The target is SUI1 domain-containing protein.

Target sequence: MQECHQFVFPGQEPLTKKGHLDPIDISVASRGSNKKVTLIKNLELYGLDPTVVSTALQRRVQASAVLQPLPGAKDRVIVQVQGNQIHHVGNLLLDHYKVPRKFIQGLEKAQKGGKKK

Starting minibinder sequence: SPAMAGYRAEFLRLVRERHGEDHAETFSELIEKALASGSPEILRSLFKVMLLNYKKDPEIAAVVRSLLRAQ

Structure prediction before any mutation:
């Protein structure tokens, strides 16, 4: 039962104003003091609960994960994970949540942080 | 607001103690950015997200609710 949230196919209802569906975006950003964080946004557009995903990520990568507001959006958030975790985020979305790869942007940058944690 | 500064310090202290330095540094930076924006709506949104992060800790949640009231 836990972590049984399923990908909701985006064609079931309008998700954007122009019929374009923004992909789940995974990126790495610097947080002052030379630390890296991994940012994941647009989970809600695919029916994924960011709180559930944040908890699952924290457990799987053994790194701090928090939610922060998505600028310009009222009830949407960014999941922030400590470190360069693109590889683990990608695996969670593809293998556990079964998100089709075409709906995920940013996976190509995983090689820079190939180490876990 | 002087009340908000007190609740902010209490929030960060509890989070650092119970959830670690990474959590505390993250919200310290986000609060500073939200305050610098001058936007009450940005600050309120951040406080709501702080509540989401820590809703299972009643003491931290109470401090965040105090921040929401003080703004």
């Amino acid at each position: 039962m836990q972590e049984c949230h399923q990908f909701v196919f985006p064609g079931q209802e309008p998700l954007t104003k122009k019929g374009h569906l923004d992909p789940i975006d995974i990126s790495v950003a610097s947080r002052g003091s030379n630390k890296k964080v991994t940012l994941i946004k647009n989970l809600e557009l695919y029916g994924l609960d960011p709180t559930v995903v944040s908890t699952a990520l924290q457990r799987r990568v053994q790194a701090s994960a928090v939610l922060q507001p998505l600028p310009g959006a009222k009830d949407r958030v960014i999941v922030q994970v400590q470190g360069n975790q693109i590889h683990h985020v990608g695996n969670l979305l593809l293998d556990h949540y079964k998100v089709p790869r075409k709906f995920i942007q940013g996976l190509e940058k995983a090689q820079k942080g190939g180490k876990k944690k | 607001s002087p009340a908000m500064a007190g609740y902010r310090a209490e929030f960060l202290r509890l989070v650092r103690e119970r959830h670690g330095e990474d959590h505390a540094e993250t919200f310290s930076e986000l609060i500073e950015k939200a305050l610098a924006s001058g936007s009450p709506e940005i600050l309120r949104s951040l406080f709501k997200v702080m509540l989401l992060n820590y809703k299972k800790d009643p003491e931290i949640a109470a401090v965040v609710r105090s921040l929401l009231r003080a703004q």

All structures and binding effects here come from computation, not from measurement.

The starting design has no reliably modelled position on the target, so its R18 (helix 1) and L30 (helix 2) have no known partners. Do R18H and L30E together reduce the binder's predicted affinity?

Prediction: No, they leave it about as is. The mutant cannot be placed reliably either, so there are no contacts to interpret. The starting design is kept.

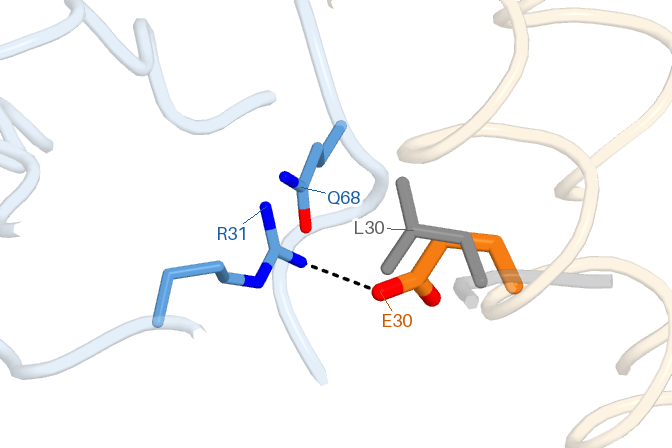
Binder substitution L30E, with the old side chain in gray, the new one in orange, and target residues R31 and Q68 in blue. Throughout, dashed lines are the polar contacts of just the one model drawn; the text follows the consensus of the predictions, so the two can differ.

The next mutant pairs L30M with V49K in helix 3, again at positions with no established contacts. Which word fits its predicted binding: stronger or weaker?

Prediction: Weaker. Its placement remains uncertain, so contacts cannot explain the decline, and neither substitution can be singled out. Both are dropped.

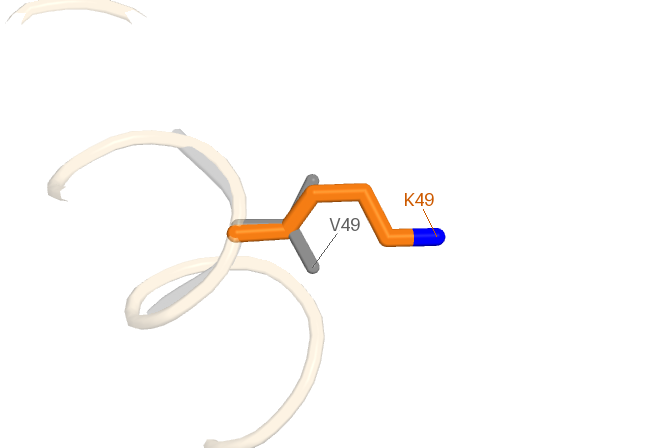
Binder substitution V49K, with the old binder laid onto the new pose and no target residue near enough to draw.

The binder's H19, in helix 1, also has no assignable partner. Is predicted binding preserved in the H19K mutant?

Prediction: No, it is reduced. Lysine puts a flexible, positively charged chain in place of a ring, but without a dependable complex the cause stays unclear. The starting design stands.

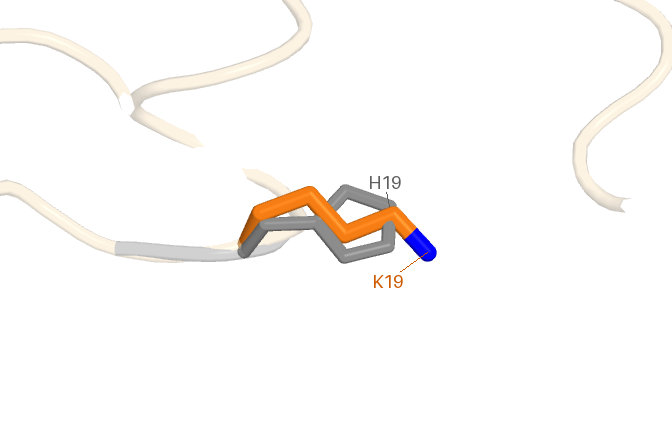
Binder substitution H19K, with the old binder overlaid on the new pose and no target residue within drawing range.

The binder's H23 lies near the start of helix 2, with no defined contacts. How would H23P change modelled engagement with the target?

Prediction: It strengthens engagement, and this mutant becomes the best design so far. The binder now takes a well-defined position, with helices 2 and 3 facing the target. P23 itself only grazes the target's S64 and V66. Proline restricts the backbone and is often accepted in the first turn of a helix, so the gain may come from its rigidity and compact shape.

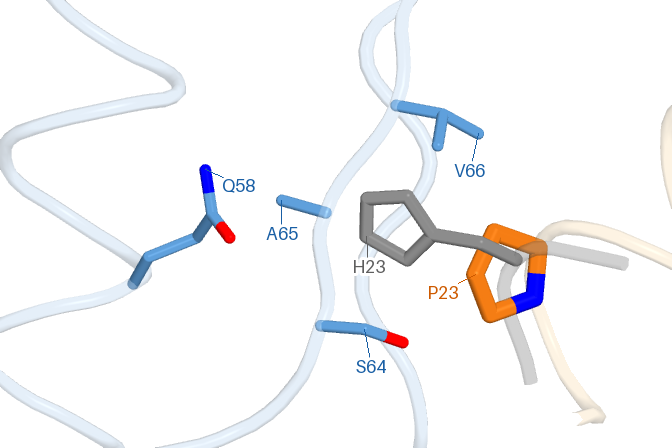
Binder substitution H23P beside target residues Q58, S64, A65 and V66.

In helix 2 of this design, D22 forms salt bridges with the target's R31 and K35, and both hydrogen bonds to and rests against its Q82. The binder's P23 skims the target's S64 and V66. Do D22L and P23F reduce predicted affinity?

Prediction: Yes, they reduce it, and neither is kept. L22 retains only the packing against the target's Q82, while F23 lies across its S64, A65 and V66. The binder's E25 also loses its salt bridge to the target's K35. Lost charge pairing, the bulky ring or both could be responsible.

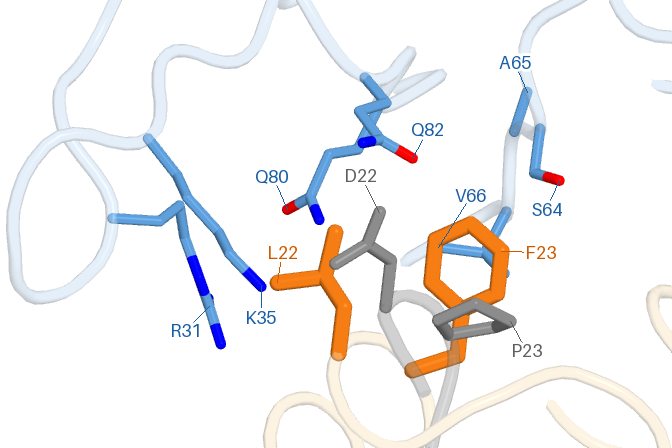
Binder substitutions D22L and P23F with target residues R31, K35, S64, A65, V66, Q80 and Q82.

The binder's N53, in helix 3, sits against the target's V66 and L67 and hydrogen bonds to the L67 backbone. Is the N53L mutant expected to bind more strongly or more weakly?

Prediction: Far more weakly, so N53 stays. The binder no longer has a well-defined position. Leucine is close to asparagine in size, but its side chain cannot form hydrogen bonds, which suggests that the link to the backbone of this target strand helps hold the binder in register.

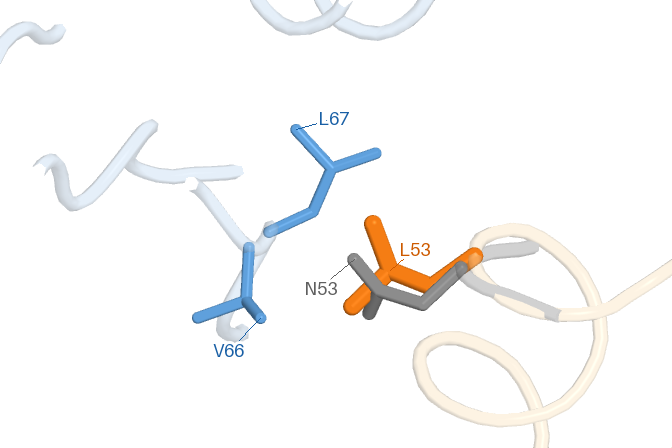
Binder substitution N53L, laid onto the earlier design's pose, with target residues V66 and L67.

In helix 2, the binder's D22 and E25 each pair with the target's R31 and K35, and D22 also contacts its Q82. Is predicted binding preserved with D22A and E25S?

Prediction: No, it is greatly reduced, and the mutant is set aside. The complex can no longer be modelled with confidence. Removing both negative charges opposite a positive patch is a plausible cause, though the share of each substitution is unknown.

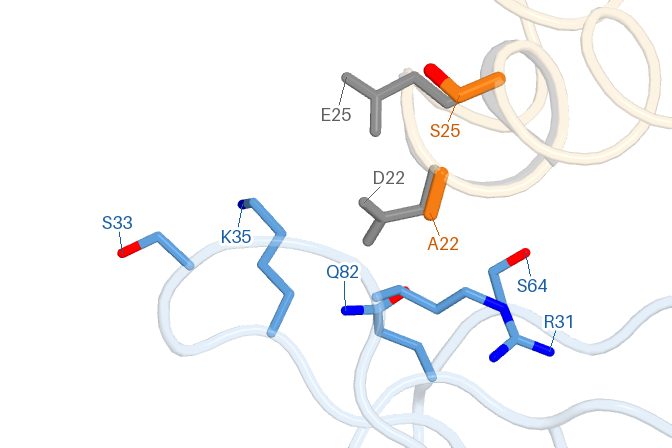
Binder substitutions D22A and E25S with target residues R31, S33, K35, S64 and Q82.

How would D22S alone, replacing the aspartate that reaches the target's R31, K35 and Q82, change modelled engagement?

Prediction: It weakens engagement sharply and is not kept. Even with the binder's E25 intact, the placement becomes uncertain. In this version of the binder, serine may offer too little, having neither the charge to pair with the basic residues nor the bulk to fill the space beside them.

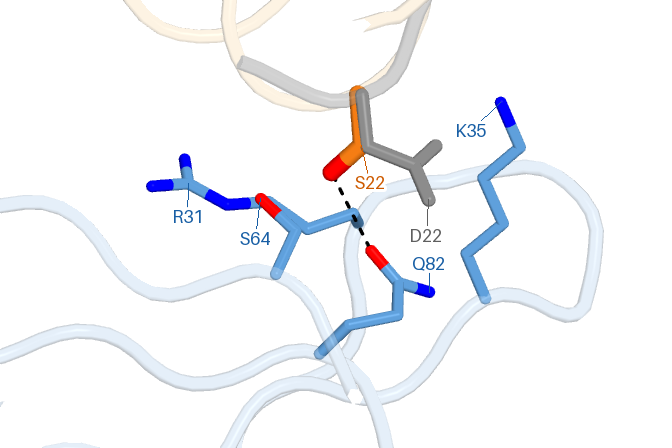
Binder substitution D22S with target residues R31, K35, S64 and Q82.

Another mutant changes that same aspartate along with the binder's L46, which leans on the target's P69 from helix 3. Do D22T and L46A reduce predicted affinity?

Prediction: No, they raise it, and both join H23P in the best design so far. T22 only brushes the target's R31, K35, V37, Q80 and Q82, and A46 hardly reaches its P69. However, the binder's T26 now packs against the target's Q68, and the binder's L30 shifts from Q68 to P69. A smaller residue at 46 may let helix 2 settle more snugly, although this mutant alone cannot divide the credit.

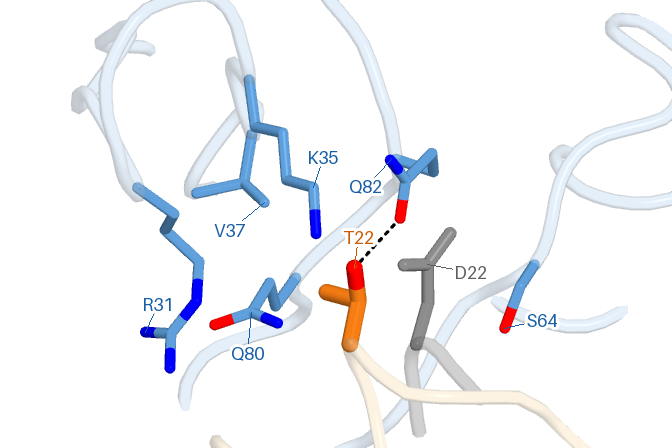
Binder substitution D22T with target residues R31, K35, V37, S64, Q80 and Q82.

The binder's S45, in helix 3, makes only glancing contact with the target's P69. Which describes the predicted binding of the S45R mutant: stronger or weaker?

Prediction: Stronger, and S45R is carried forward. R45 lies against the target's P69, K74 and D75 and hydrogen bonds to the backbone of its A73, K74 and R76. Arginine's length and its many hydrogen bond donors probably let it grip a loop that serine cannot reach, and its charge suits the nearby D75.

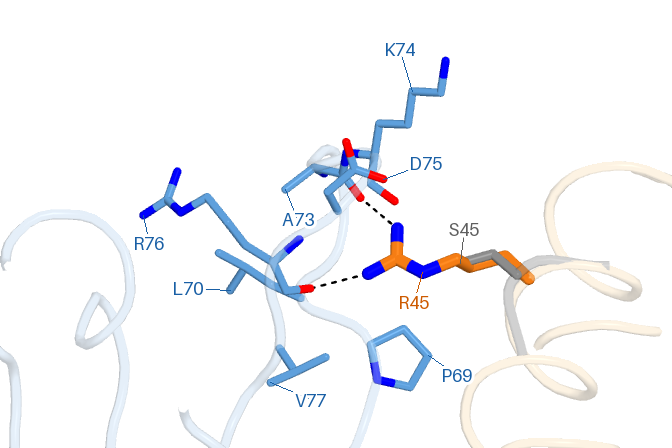
Binder substitution S45R with target residues P69, L70, A73, K74, D75, R76 and V77.

The binder's H19 now just grazes the target's S64, and the binder's A46 does the same to the target's P69. Is predicted binding preserved with H19K and A46L?

Prediction: No, it falls steeply, and both are dropped. K19 stays at the fringe of S64. L46 presses on P69 again, while the binder's T26 and L30 lose their packing against the target's Q68 and P69, respectively. That points to crowding by leucine, but H19K was unfavorable earlier and may contribute.

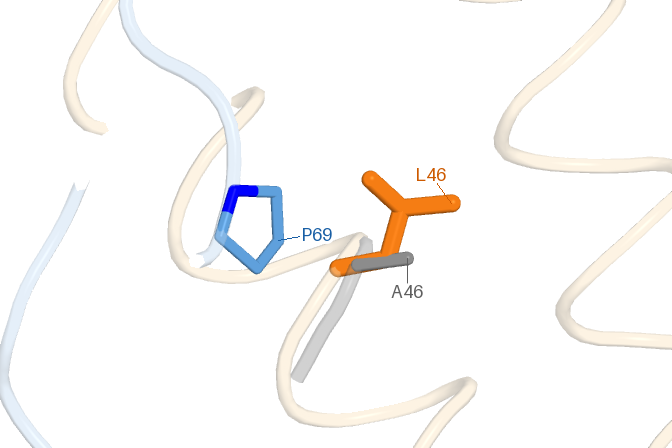
Binder substitution A46L next to target residue P69.

In the best design so far, P23 rests on the target's V66, and A46 lightly touches its P69. How would P23E with A46I change modelled engagement?

Prediction: The pair weakens engagement greatly and is discarded. E23 hydrogen bonds to the target's S64 and packs against S64 and V66, while I46 makes little contact with P69. The binder's R45 gains a hydrogen bond to the backbone of the target's L70, but its T26, L30 and L52 lose their packing against the target's Q68, P69 and L67, respectively. The new bonds apparently cannot offset the looser fit, which either substitution could cause.

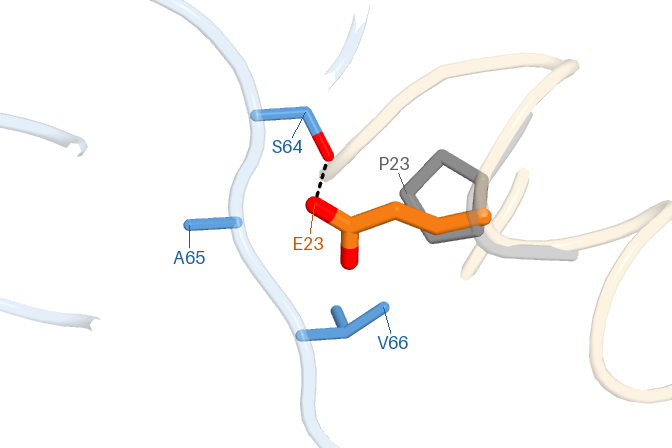
Binder substitution P23E with target residues S64, A65 and V66.

In helix 3, the binder's V49 nestles against the target's L67, Q68 and P69, while N53 contacts the target's V66 and L67 and bonds to the L67 backbone. Do V49L and N53D reduce predicted affinity?

Prediction: Yes, by a wide margin, so neither is adopted. No dependable placement remains. Leucine may be too large for valine's spot, and aspartate lacks the amide group with which asparagine can donate a hydrogen bond. These effects cannot be separated here.

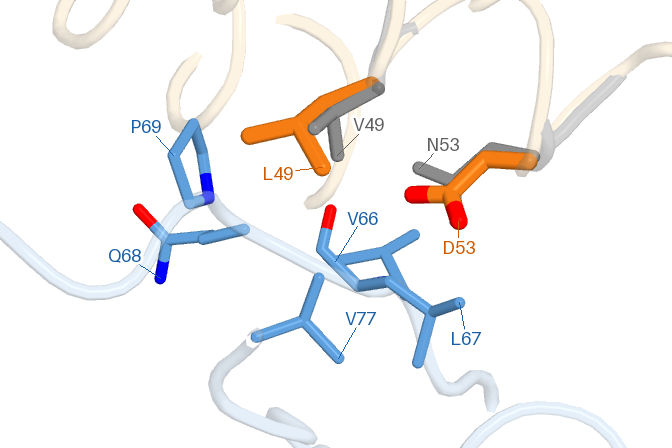
Binder substitutions V49L and N53D, laid onto the earlier design's pose, with target residues V66, L67, Q68, P69 and V77.

The binder's T22 sits loosely beside the target's R31, K35, V37, Q80 and Q82. Is predicted binding stronger or weaker after the reversal T22D?

Prediction: Neither; it is about equal, and T22 stays. D22 forms salt bridges with the target's R31 and K35 and packs against R31 and Q82, and the binder's E25 pairs with K35. In exchange, the binder's E29 loses its salt bridge to R31, and its P23 and R45 lose their packing against the target's V66 and P69, respectively. Gains and losses seem to cancel, suggesting that L46A drove the earlier joint improvement.

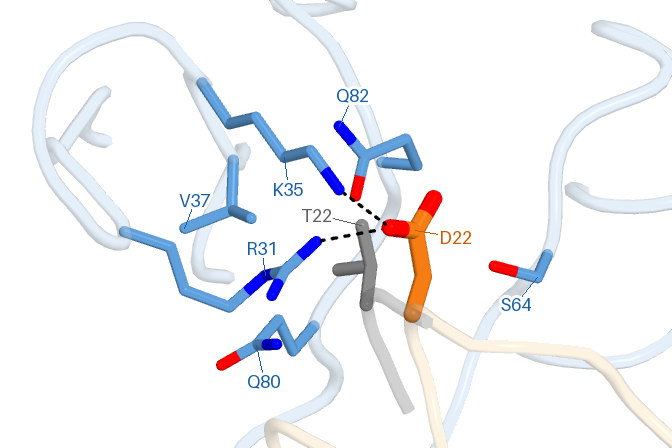
Binder substitution T22D with target residues R31, K35, V37, S64, Q80 and Q82.

The binder's R18 has no lasting contact with the target, whereas its V49 meets the target's L67, Q68 and P69. Is predicted binding preserved with R18Y and V49M?

Prediction: No, it is much reduced, and the mutant is dropped. Its position on the target becomes uncertain. The longer methionine is the likelier cause, since position 49 lies directly against the target strand, but an effect of tyrosine on helix 1 cannot be excluded.

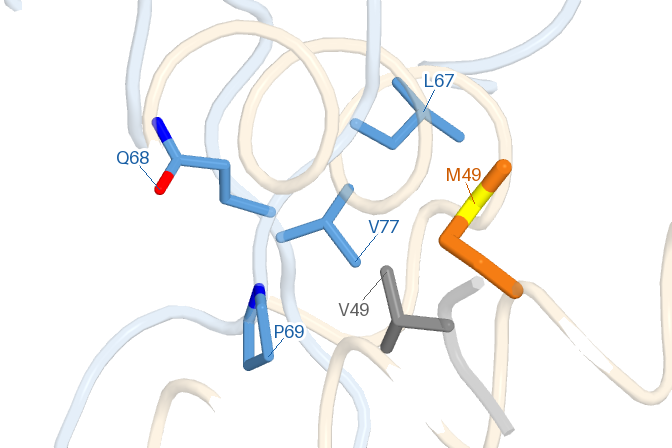
Binder substitution V49M, laid onto the earlier design's pose, with target residues L67, Q68, P69 and V77.

The binder's R45 holds the target loop from A73 to R76 and lies against the target's P69, which A46 only skims. How would R45E with A46N change modelled engagement?

Prediction: They weaken it severely, and neither is kept. E45 loses the hydrogen bonds to the loop and puts a negative charge near the target's D75. N46 packs against P69, and the binder's L30 moves from there back to the target's Q68. Repulsion, the lost grip and crowding at 46 may all play a part.

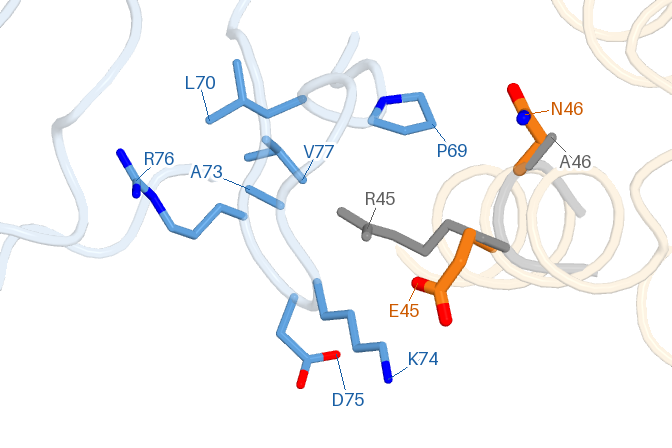
Binder substitutions R45E and A46N with target residues P69, L70, A73, K74, D75, R76 and V77.

Does A46L by itself, enlarging the alanine that just reaches the target's P69, reduce predicted affinity?

Prediction: Yes, it reduces it greatly, so A46 stays. L46 packs against P69, and the binder's T26 and L30 again lose their packing against the target's Q68 and P69. A new salt bridge from the binder's E25 to the target's K35 and a hydrogen bond from T26 to the target's R31 do not compensate. Leucine alone is enough for the decline, probably because it occupies room that L30 would otherwise use.

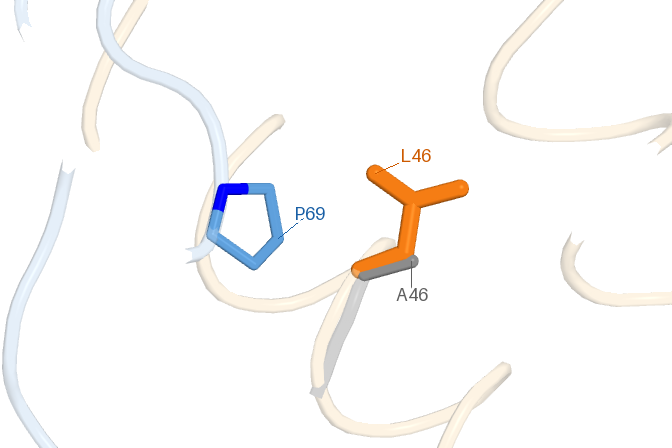
Binder substitution A46L with target residue P69.

The binder's E29, in helix 2, forms a salt bridge with the target's R31, and its N53 meets the target's V66 and L67, including the L67 backbone. With E29L and N53T, is expected binding stronger or weaker?

Prediction: Much weaker, and both are rejected. The mutant cannot be placed reliably. Leucine cannot form the salt bridge, and threonine may be too short to reach the target backbone. The result fits the other losses involving position 53, without isolating either substitution.

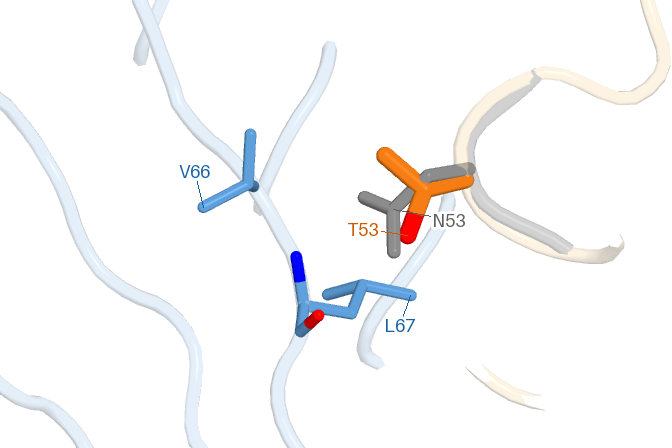
Binder substitution N53T, laid onto the earlier design's pose, with target residues V66 and L67.

The binder's P23 sits against the target's V66. Is predicted binding preserved in the P23L mutant?

Prediction: No, it drops sharply, and proline stays. L23 packs against the target's S64 as well as V66, and the binder's T26 gains a hydrogen bond to the target's R31, so the contacts do not explain the loss. Taken with the histidine, phenylalanine and glutamate results, this suggests that proline's compact ring and constrained backbone matter more than added contact.

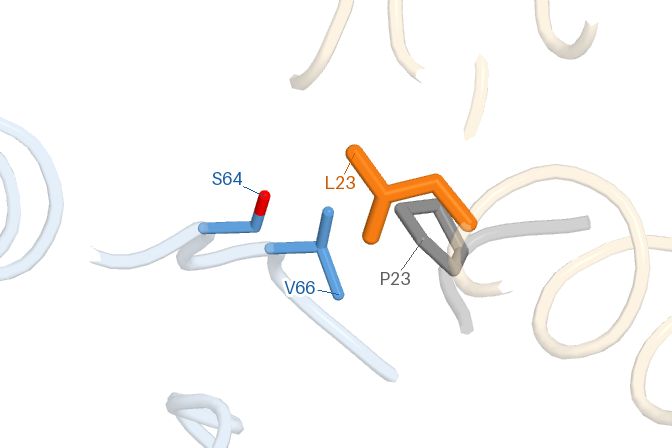
Binder substitution P23L with target residues S64 and V66.

The best design overall carries D22T, H23P, S45R and L46A. It has a confidently modelled interface and is predicted to bind far better than the starting design.

Final sequence: SPAMAGYRAEFLRLVRERHGETPAETFSELIEKALASGSPEILRRAFKVMLLNYKKDPEIAAVVRSLLRAQ

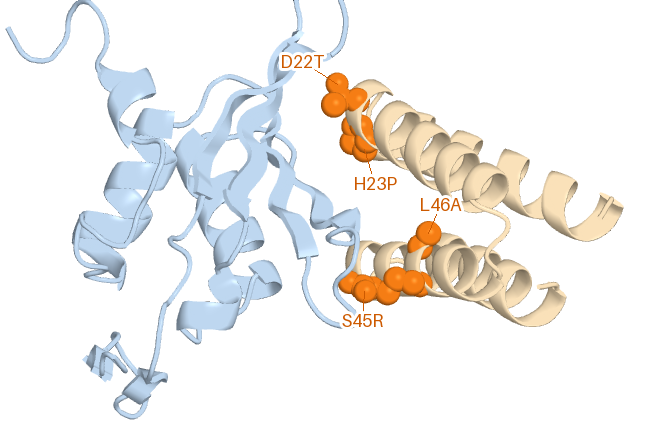
The whole final complex, with the target in pale blue, the binder in pale orange, and the side chains that differ from the start as orange spheres.

The predictions favor a binder whose helices 2 and 3 fit closely around the target strand from V66 to P69. On helix 3, they favor asparagine at 53 to bond with the backbone of the target's L67, a compact valine at 49, and arginine at 45 to reach the backbone of the target loop from A73 to R76. Alanine is preferred at 46, apparently because it leaves room for the binder's L30 to meet the target's P69. The binder's L52, never varied, adds packing against L67.

On helix 2, the predictions favor proline at 23, which rests on the target's V66 alongside the binder's F27. The binder's T26 packs against the target's Q68 and hydrogen bonds to its Q80, and the binder's E29 pairs with the target's R31, though T26, F27 and E29 are not tested individually. At binder position 22, threonine and aspartate serve about equally in the final design, whereas serine fares poorly in an earlier one.

The predictions argue against leucine at binder positions 23, 46 and 53. On the less certain evidence of paired substitutions, they also discourage other large residues at 23 and 46, longer side chains at 49, other replacements for N53, and a negative charge at 45 beside the target's D75. Extra contact at one position is a poor guide here, especially when it costs packing along the target strand.